Target, a DsrE/DsrF-like family protein: MVPLQAPSFTQLSNHNFDELSALLMRADDLARASNFSPVEPVTFVLHGDEINLFKRANYGVNQSLVDLAARLDAFKVIDVRVCETWLRDNQVAVTDLPPFVELVPFGPSFQAGLARSGAIPF

Starting binder, a 122-residue nanobody: QVQLVETGGGLVQAGGSLRLSCAASGNIYSIIYMGWYRQAPGKQRELVAAIFDSGSTFYADSVQGRFTISRDNAKNAVYLQMNSLTPEDTAVYFCNAYITSPDPRRRNYDYWGQGTQVTVSS

Computed backbone of the complex, before any changes:
């Protein structure tokens, strides 16, 4: 019997560049170990100033982080969800972000919902 | 709704070649990437090759140098040229497309073909 994998998510922690890169690299390492077998992705719930790391205007400085996230999203390793409430409150348009992100109404509520449904912290 | 149709699978002797084709049809806004996964009996599905909208390609280590992915944007089609085939390449090959929509609240979608059998005899 193939073991079931529990869904997982990143905790709301307003990650800096190094912290978020470490989470992405951990997800990449797990995916490489399975030859990128498509399993349940790790949900990256972005809320707060960490969203600025993904803005198109900041790409020149954050290229390595954004490119890794884009590839992991494409290969179904991660699922990037961005808090729409934060974007609105900070006057950030969704078009300021890469096309692979998907909005959720409120990041904290979305993460709480994942935890209630049985997902575990990544 | 998007449909992927694979063709080109079959039986081939070791050392031989096959060319797989996959065409996407339906309500397509923008293809982020197309690619190929494979699944051998008793094993997990694994990534073989992908080509992104940028033209960038990715290959699994086991096929690097032997397989070539290419695309035809006018036909929304992707091709996998498989050379120097060995029995270890025997698997069902699945076409995969990752397609965006203009609505950021709607998830980007993975689409899968039904698969095409490749059998490499010794």
């Amino acid at each position: 019997m193939v073991p079931l994998q529990a869904p997982s998510f990143t905790q709301l922690s307003n990650h800096n560049f190094d912290e978020l890169s470490a989470l992405l690299m951990r997800a990449d390492d797990l995916a490489r170990a399975s030859n990128f077998s498509p399993v349940e992705p790790v949900t990256f719930v972005l809320h707060g100033d960490e969203i600025n790391l993904f803005k198109r205007a900041n790409y020149g400085v954050n290229q390595s982080l954004v490119d890794l996230a884009a590839r992991l999203d494409a290969f179904k390793v991660i699922d990037v969800r961005v808090c729409e409430t934060w974007l609105r409150d900070n006057q950030v348009a969704v078009t300021d972000l890469p096309p692979f992100v998907e909005l959720v109404p409120f990041g904290p509520s979305f993460q709480a919902g994942l935890a209630r449904s049985g997902a575990i912290p990544f | 709704q998007v449909q992927l149709v694979e063709t080109g699978g079959g039986l081939v002797q070791a050392g031989g070649s096959l060319r797989l084709s996959c065409a996407a049809s339906g309500n397509i806004y923008s293809i982020i990437y197309m690619g190929w996964y494979r699944q051998a009996p008793g094993k997990q599905r694994e990534l073989v090759a992908a080509i992104f909208d940028s033209g960038s390609t990715f290959y699994a280590d086991s096929v690097q140098g032997r397989f070539t992915i290419s695309r035809d944007n006018a036909k929304n089609a992707v091709y996998l040229q498989m050379n120097s085939l060995t029995p270890e390449d025997t698997a069902v090959y699945f076409c995969n497309a990752y397609i965006t929509s203009p609505d950021p609240r709607r998830r980007n979608y993975d689409y899968w073909g039904q698969g095409t059998q490749v059998t490499v005899s010794s």

All structures and binding effects described here were predicted by computation, and none was measured. Residues are numbered sequentially along each chain, not by an antibody scheme.

In the starting model, binder Y33, L47, A50, F52 and F58 gathered around the target's helical A74 and F75. Next to these, target K76 formed a salt bridge with binder D110 and hydrogen bonds with binder Y33, Y37 and N96. CDR3 reached the target strand carrying E102 and L103, while the framework lay against target N35 to P38.

## Design 1: D53L

Swapping D53L into CDR2 was computed to be unfavorable, so the starting design remained the current lead. Neither aspartate nor leucine held a steady contact with the target. Elsewhere, binder I32 gained packing against target F100 and binder Y37 lost its hydrogen bond to target K76, among other shifts that did not clearly explain the result.

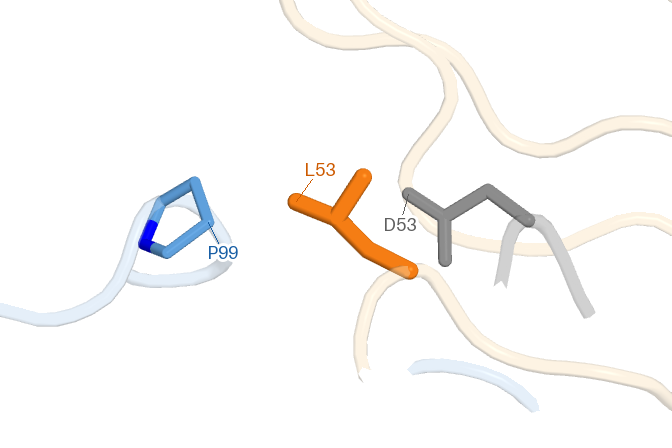
D53L near target P99, with the old side chain in gray, the new one in orange and the target in blue. Each close-up shows one of several predicted models, with close polar atoms joined by dashes; a bond that most other predictions lack is treated as absent in the text.

## Design 2: N96Y, P104H and D110Y

With N96Y, P104H and D110Y in CDR3, the design was expected to be a much weaker binder. No reliable complex could be modelled. The swaps replaced polar partners of target K76 and the proline that rested on target V94 and L103. Bulky rings may have fitted poorly at either site, but their effects could not be separated.

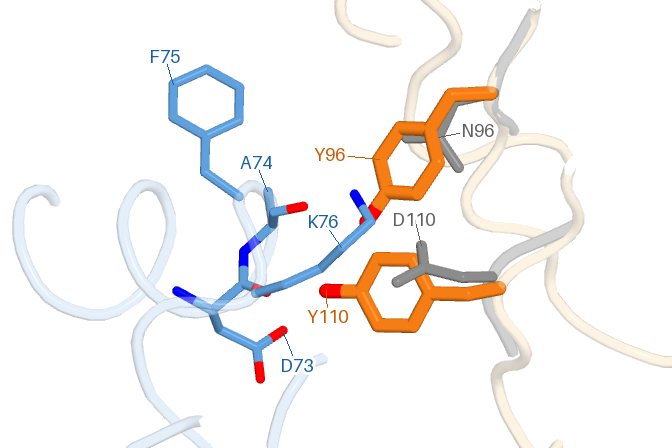
D110Y and N96Y overlaid on the earlier pose, with target D73, A74, F75 and K76.

## Design 3: I32L

The CDR1 swap I32L was computed to be favorable and became part of the current lead. Isoleucine had made no lasting contact, whereas leucine packed against target P99. Moving the branch point farther from the backbone probably helped it reach the nonpolar proline ring. Binder F58 also gained contact with target R71, while binder Y37 lost its hydrogen bond to target K76.

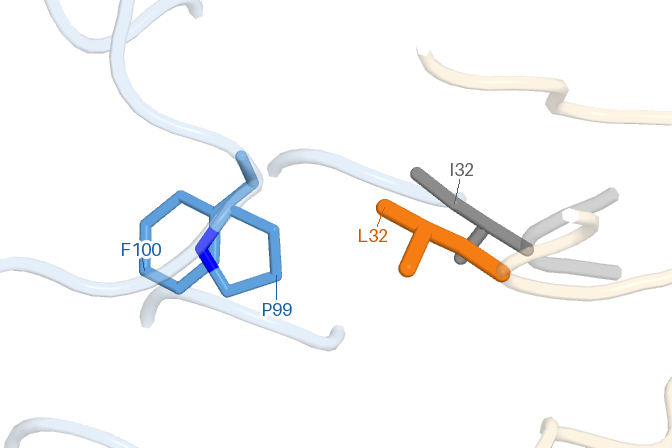
I32L beside target P99 and F100.

## Design 4: S30I, N108K and D110E

Combining S30I in CDR1 with N108K and D110E in CDR3 was expected to give a weaker binder, and the swaps were dropped. Binder I30 reached target P99, binder K108 added salt bridges to target D73 and D79, and binder E110 kept the bridge to target K76. However, binder Y33 lost its hydrogen bonds to target A74 and K76, and binder R106 approached the like-charged target R56. These costs may have outweighed the gains.

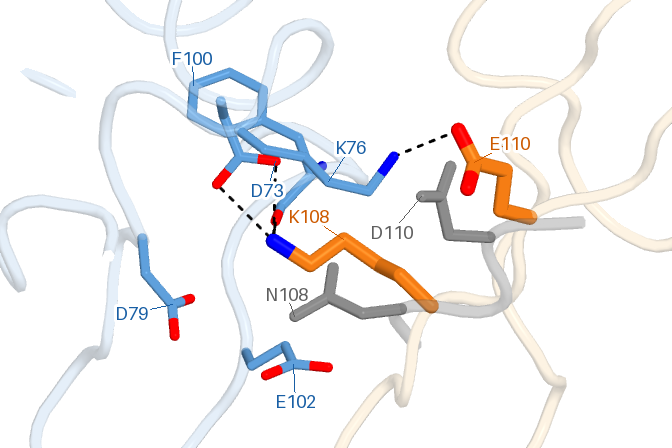
N108K and D110E with target D73, K76, D79, F100 and E102.

## Design 5: D53L, N108K and D110E

Together, D53L, N108K and D110E were computed to be strongly unfavorable, leaving the current lead unchanged. Binder L53 now met target P99, and the CDR3 pair made the same contacts as in design 4. Binder Y33 again lost its hydrogen bonds, suggesting that new salt bridges need not compensate for disturbing an existing anchor. No single swap could be blamed.

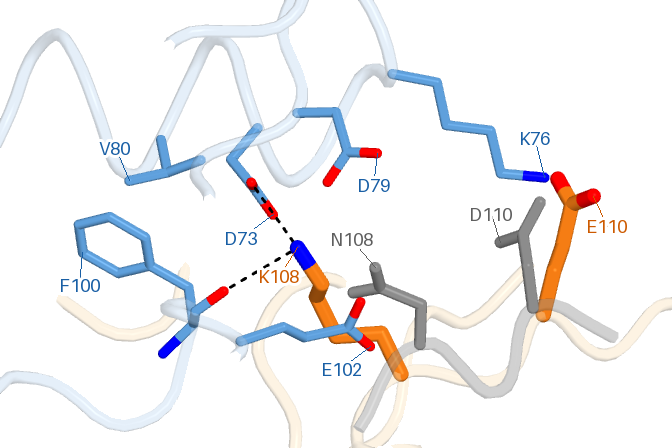
N108K and D110E with target D73, K76, D79, V80, F100 and E102.

## Design 6: S30I

The design adding only S30I was expected to be a much weaker binder and was set aside. Unlike serine, isoleucine packed against target P99, but binder Y33 lost its hydrogen bonds and binder Y37 left target P38. The larger side chain may have displaced CDR1. This swap alone could have accounted for the setback in design 4.

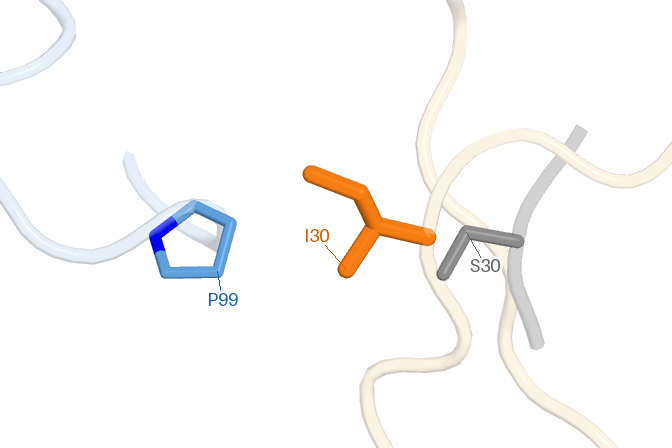
S30I beside target P99.

## Design 7: Y98G, T100A and D110E

The CDR3 swaps Y98G, T100A and D110E were computed to be favorable, and all joined I32L in the current lead. Binder G98 gave up the tyrosine's hydrogen bond to target D73 and its packing against target A74. Binder position 100 still only grazed target P99, and binder E110 kept the salt bridge to target K76. Framework contacts with target N35, S37 and P38 disappeared. These losses did not explain the gain, though smaller side chains may have let CDR3 settle differently.

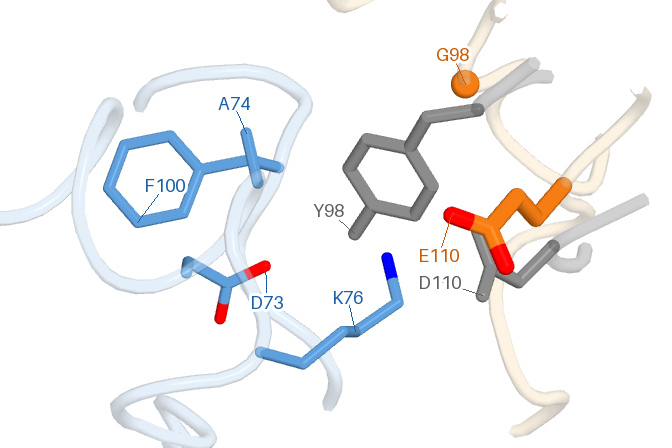
Y98G and D110E with target D73, A74, K76 and F100.

## Design 8: D53L

On this background, D53L was expected to give a stronger binder, and it was carried forward. Aspartate had only brushed target P99, while leucine packed against it, with no changes elsewhere. The same swap had found no steady partner in design 1, so the intervening swaps probably positioned CDR2 to use it. That contact had not been enough to rescue design 5.

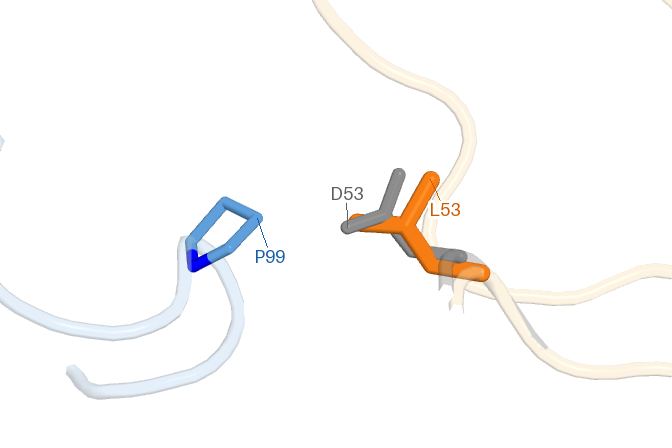
D53L beside target P99.

## Design 9: P104Q

P104Q in CDR3 was computed to be highly unfavorable and was not kept. The model gave no dependable binding pose. Proline had sat against target V94 and L103, with a backbone hydrogen bond to L103. Its rigid, nonpolar ring probably both shaped the loop and suited this patch, which flexible, polar glutamine would do less well. Losing it may also have hurt design 2.

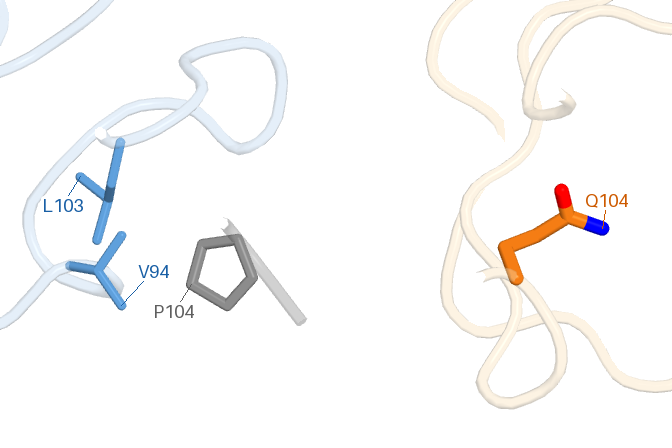
P104Q overlaid on the earlier pose, with target V94 and L103.

## Design 10: Y33K, L53F and F58L

The design with Y33K in CDR1 and L53F and F58L in CDR2 was expected to be a far weaker binder, so the current lead stood. Binder K33 still touched target A74 but lacked the tyrosine's hydrogen bonds. Binder F53 made only glancing contact with target P99, and binder L58 kept target F75 while trading target R71 for F36. CDR3 also lost contacts with target E102. Any of these changes could have contributed.

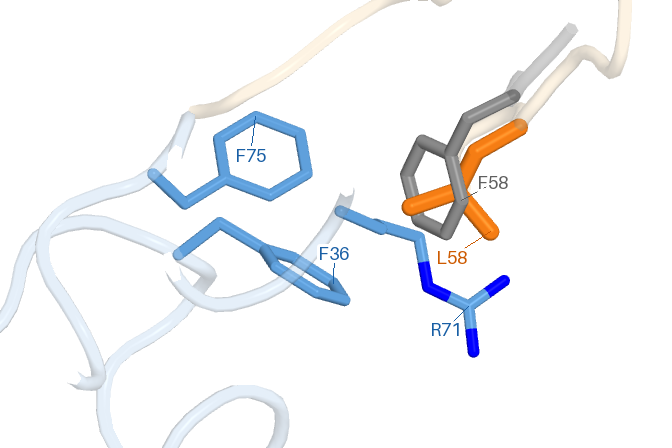
F58L with target F36, R71 and F75.

## Design 11: A50P, F52Y and E110R

A50P and F52Y in CDR2, with E110R in CDR3, were computed to be strongly unfavorable and were discarded. The binder could not be placed with confidence. Binder A50 and F52 had both rested on target F75, while binder E110 by now only skimmed target K76. Proline may have distorted the binder's strand, and arginine may have repelled that lysine, but neither swap was tested alone.

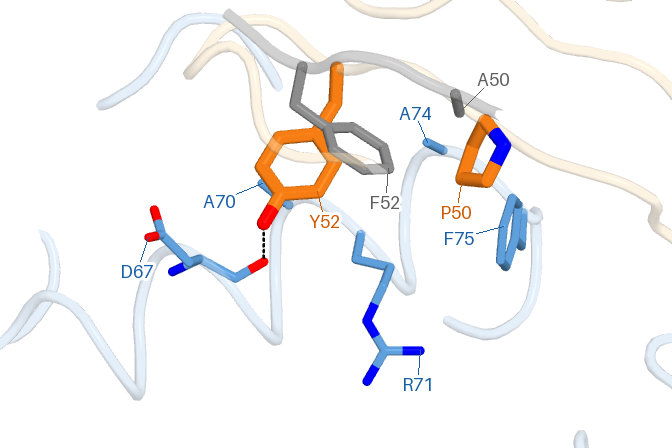
F52Y and A50P with target D67, A70, R71, A74 and F75.

## Design 12: F52Y

F52Y alone was expected to make a much weaker binder, and phenylalanine stayed. Again no trustworthy pose emerged, so this swap could have sufficed to spoil design 11. The original ring had nestled against target R71, A74 and F75, where an added hydroxyl may have lacked room or a hydrogen-bond partner.

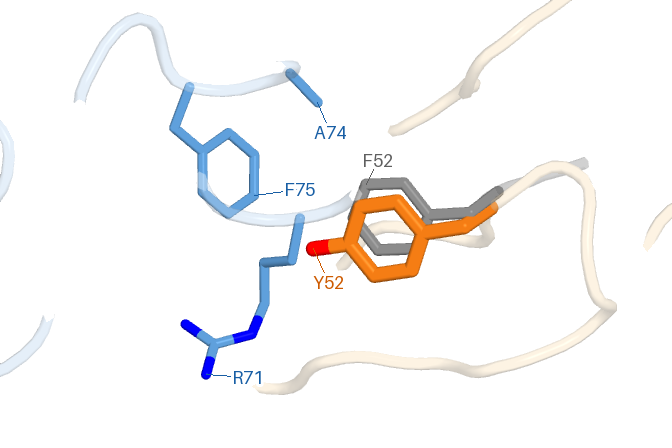
F52Y with target R71, A74 and F75.

## Design 13: E110D

The CDR3 reversal E110D was computed to be very unfavorable, so glutamate was retained. Aspartate restored packing and a salt bridge with target K76, which glutamate had scarcely touched, but binder N108 lost its hydrogen bonds and packing with target E102. The shorter side chain may have drawn CDR3 toward the lysine at the expense of the target strand.

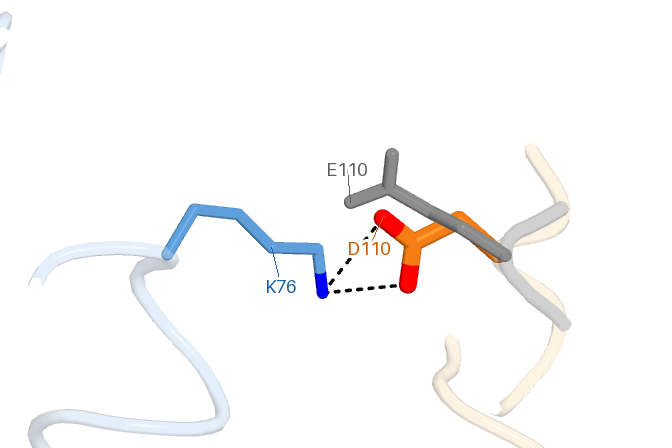
E110D beside target K76.

## Design 14: L53Q

L53Q in CDR2 was computed to be roughly neutral, and the current lead kept leucine. Glutamine packed against target P99 just as leucine had. An uncharged side chain of suitable reach and shape therefore seemed to matter more here than strong hydrophobicity.

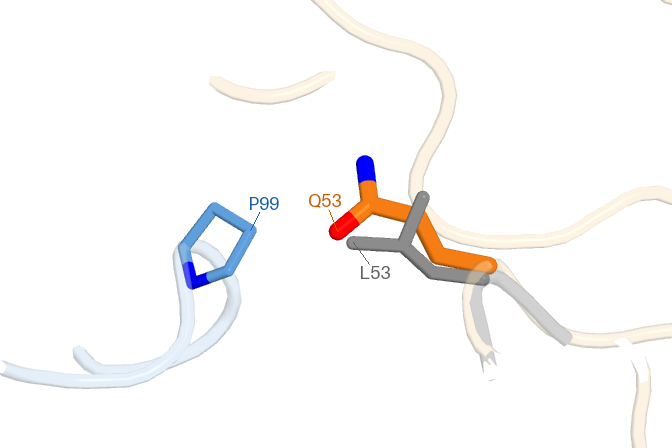
L53Q beside target P99.

## Design 15: L32I

Reversing the CDR1 swap with L32I was expected to give a weaker binder, so leucine remained. Both isomers contacted target P99 and F100, but with isoleucine, binder Y33 lost its hydrogen bond to target K76. Leucine's advantage may thus have involved positioning its neighbor as well as reaching the target loop.

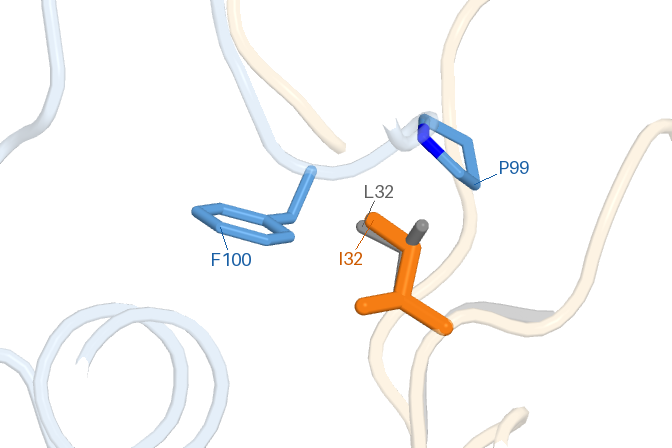
L32I beside target P99 and F100.

## The final design and what the target wants

Design 8, carrying I32L, D53L, Y98G, T100A and D110E, was the best overall. Its interface was modelled with confidence, and it was expected to be a much stronger binder than the start.

Final sequence: QVQLVETGGGLVQAGGSLRLSCAASGNIYSILYMGWYRQAPGKQRELVAAIFLSGSTFYADSVQGRFTISRDNAKNAVYLQMNSLTPEDTAVYFCNAGIASPDPRRRNYEYWGQGTQVTVSS

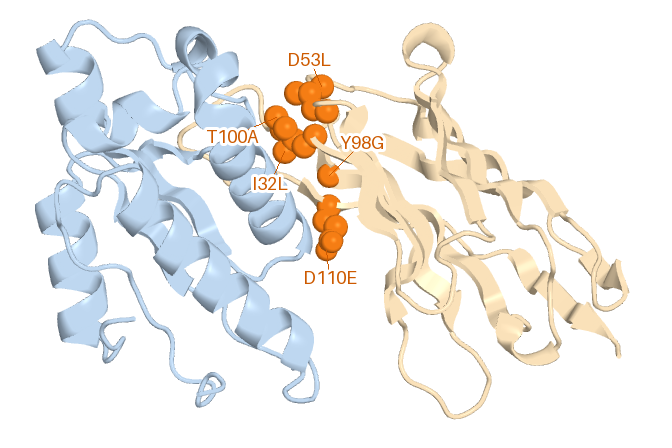
The final complex, with the target in pale blue, the binder in pale orange and side chains that differ from the start as orange spheres.

At the target helix bearing R71, A74 and F75, the predictions favor a nonpolar binder face of L47, A50, F52 and F58, with the clearest evidence for phenylalanine at 52. They also favor keeping binder Y33 hydrogen-bonded to target A74 and K76. Against the target's P99 and F100 loop, they prefer leucine at binder position 32 and, once the other swaps are present, leucine or glutamine at 53.

In CDR3, they favor P104 against target V94 and L103, N108 engaged with target E102, and glutamate over aspartate at 110. Binder R105 and R107 supplied positive charge for target E84, D79 and E102 but were never varied, and the small residues at binder positions 98 and 100 were tested only in combination. The swaps to avoid are isoleucine at 30, tyrosine at 52 and replacements of P104, along with any that gain a contact by costing binder Y33 or N108 its hydrogen bonds.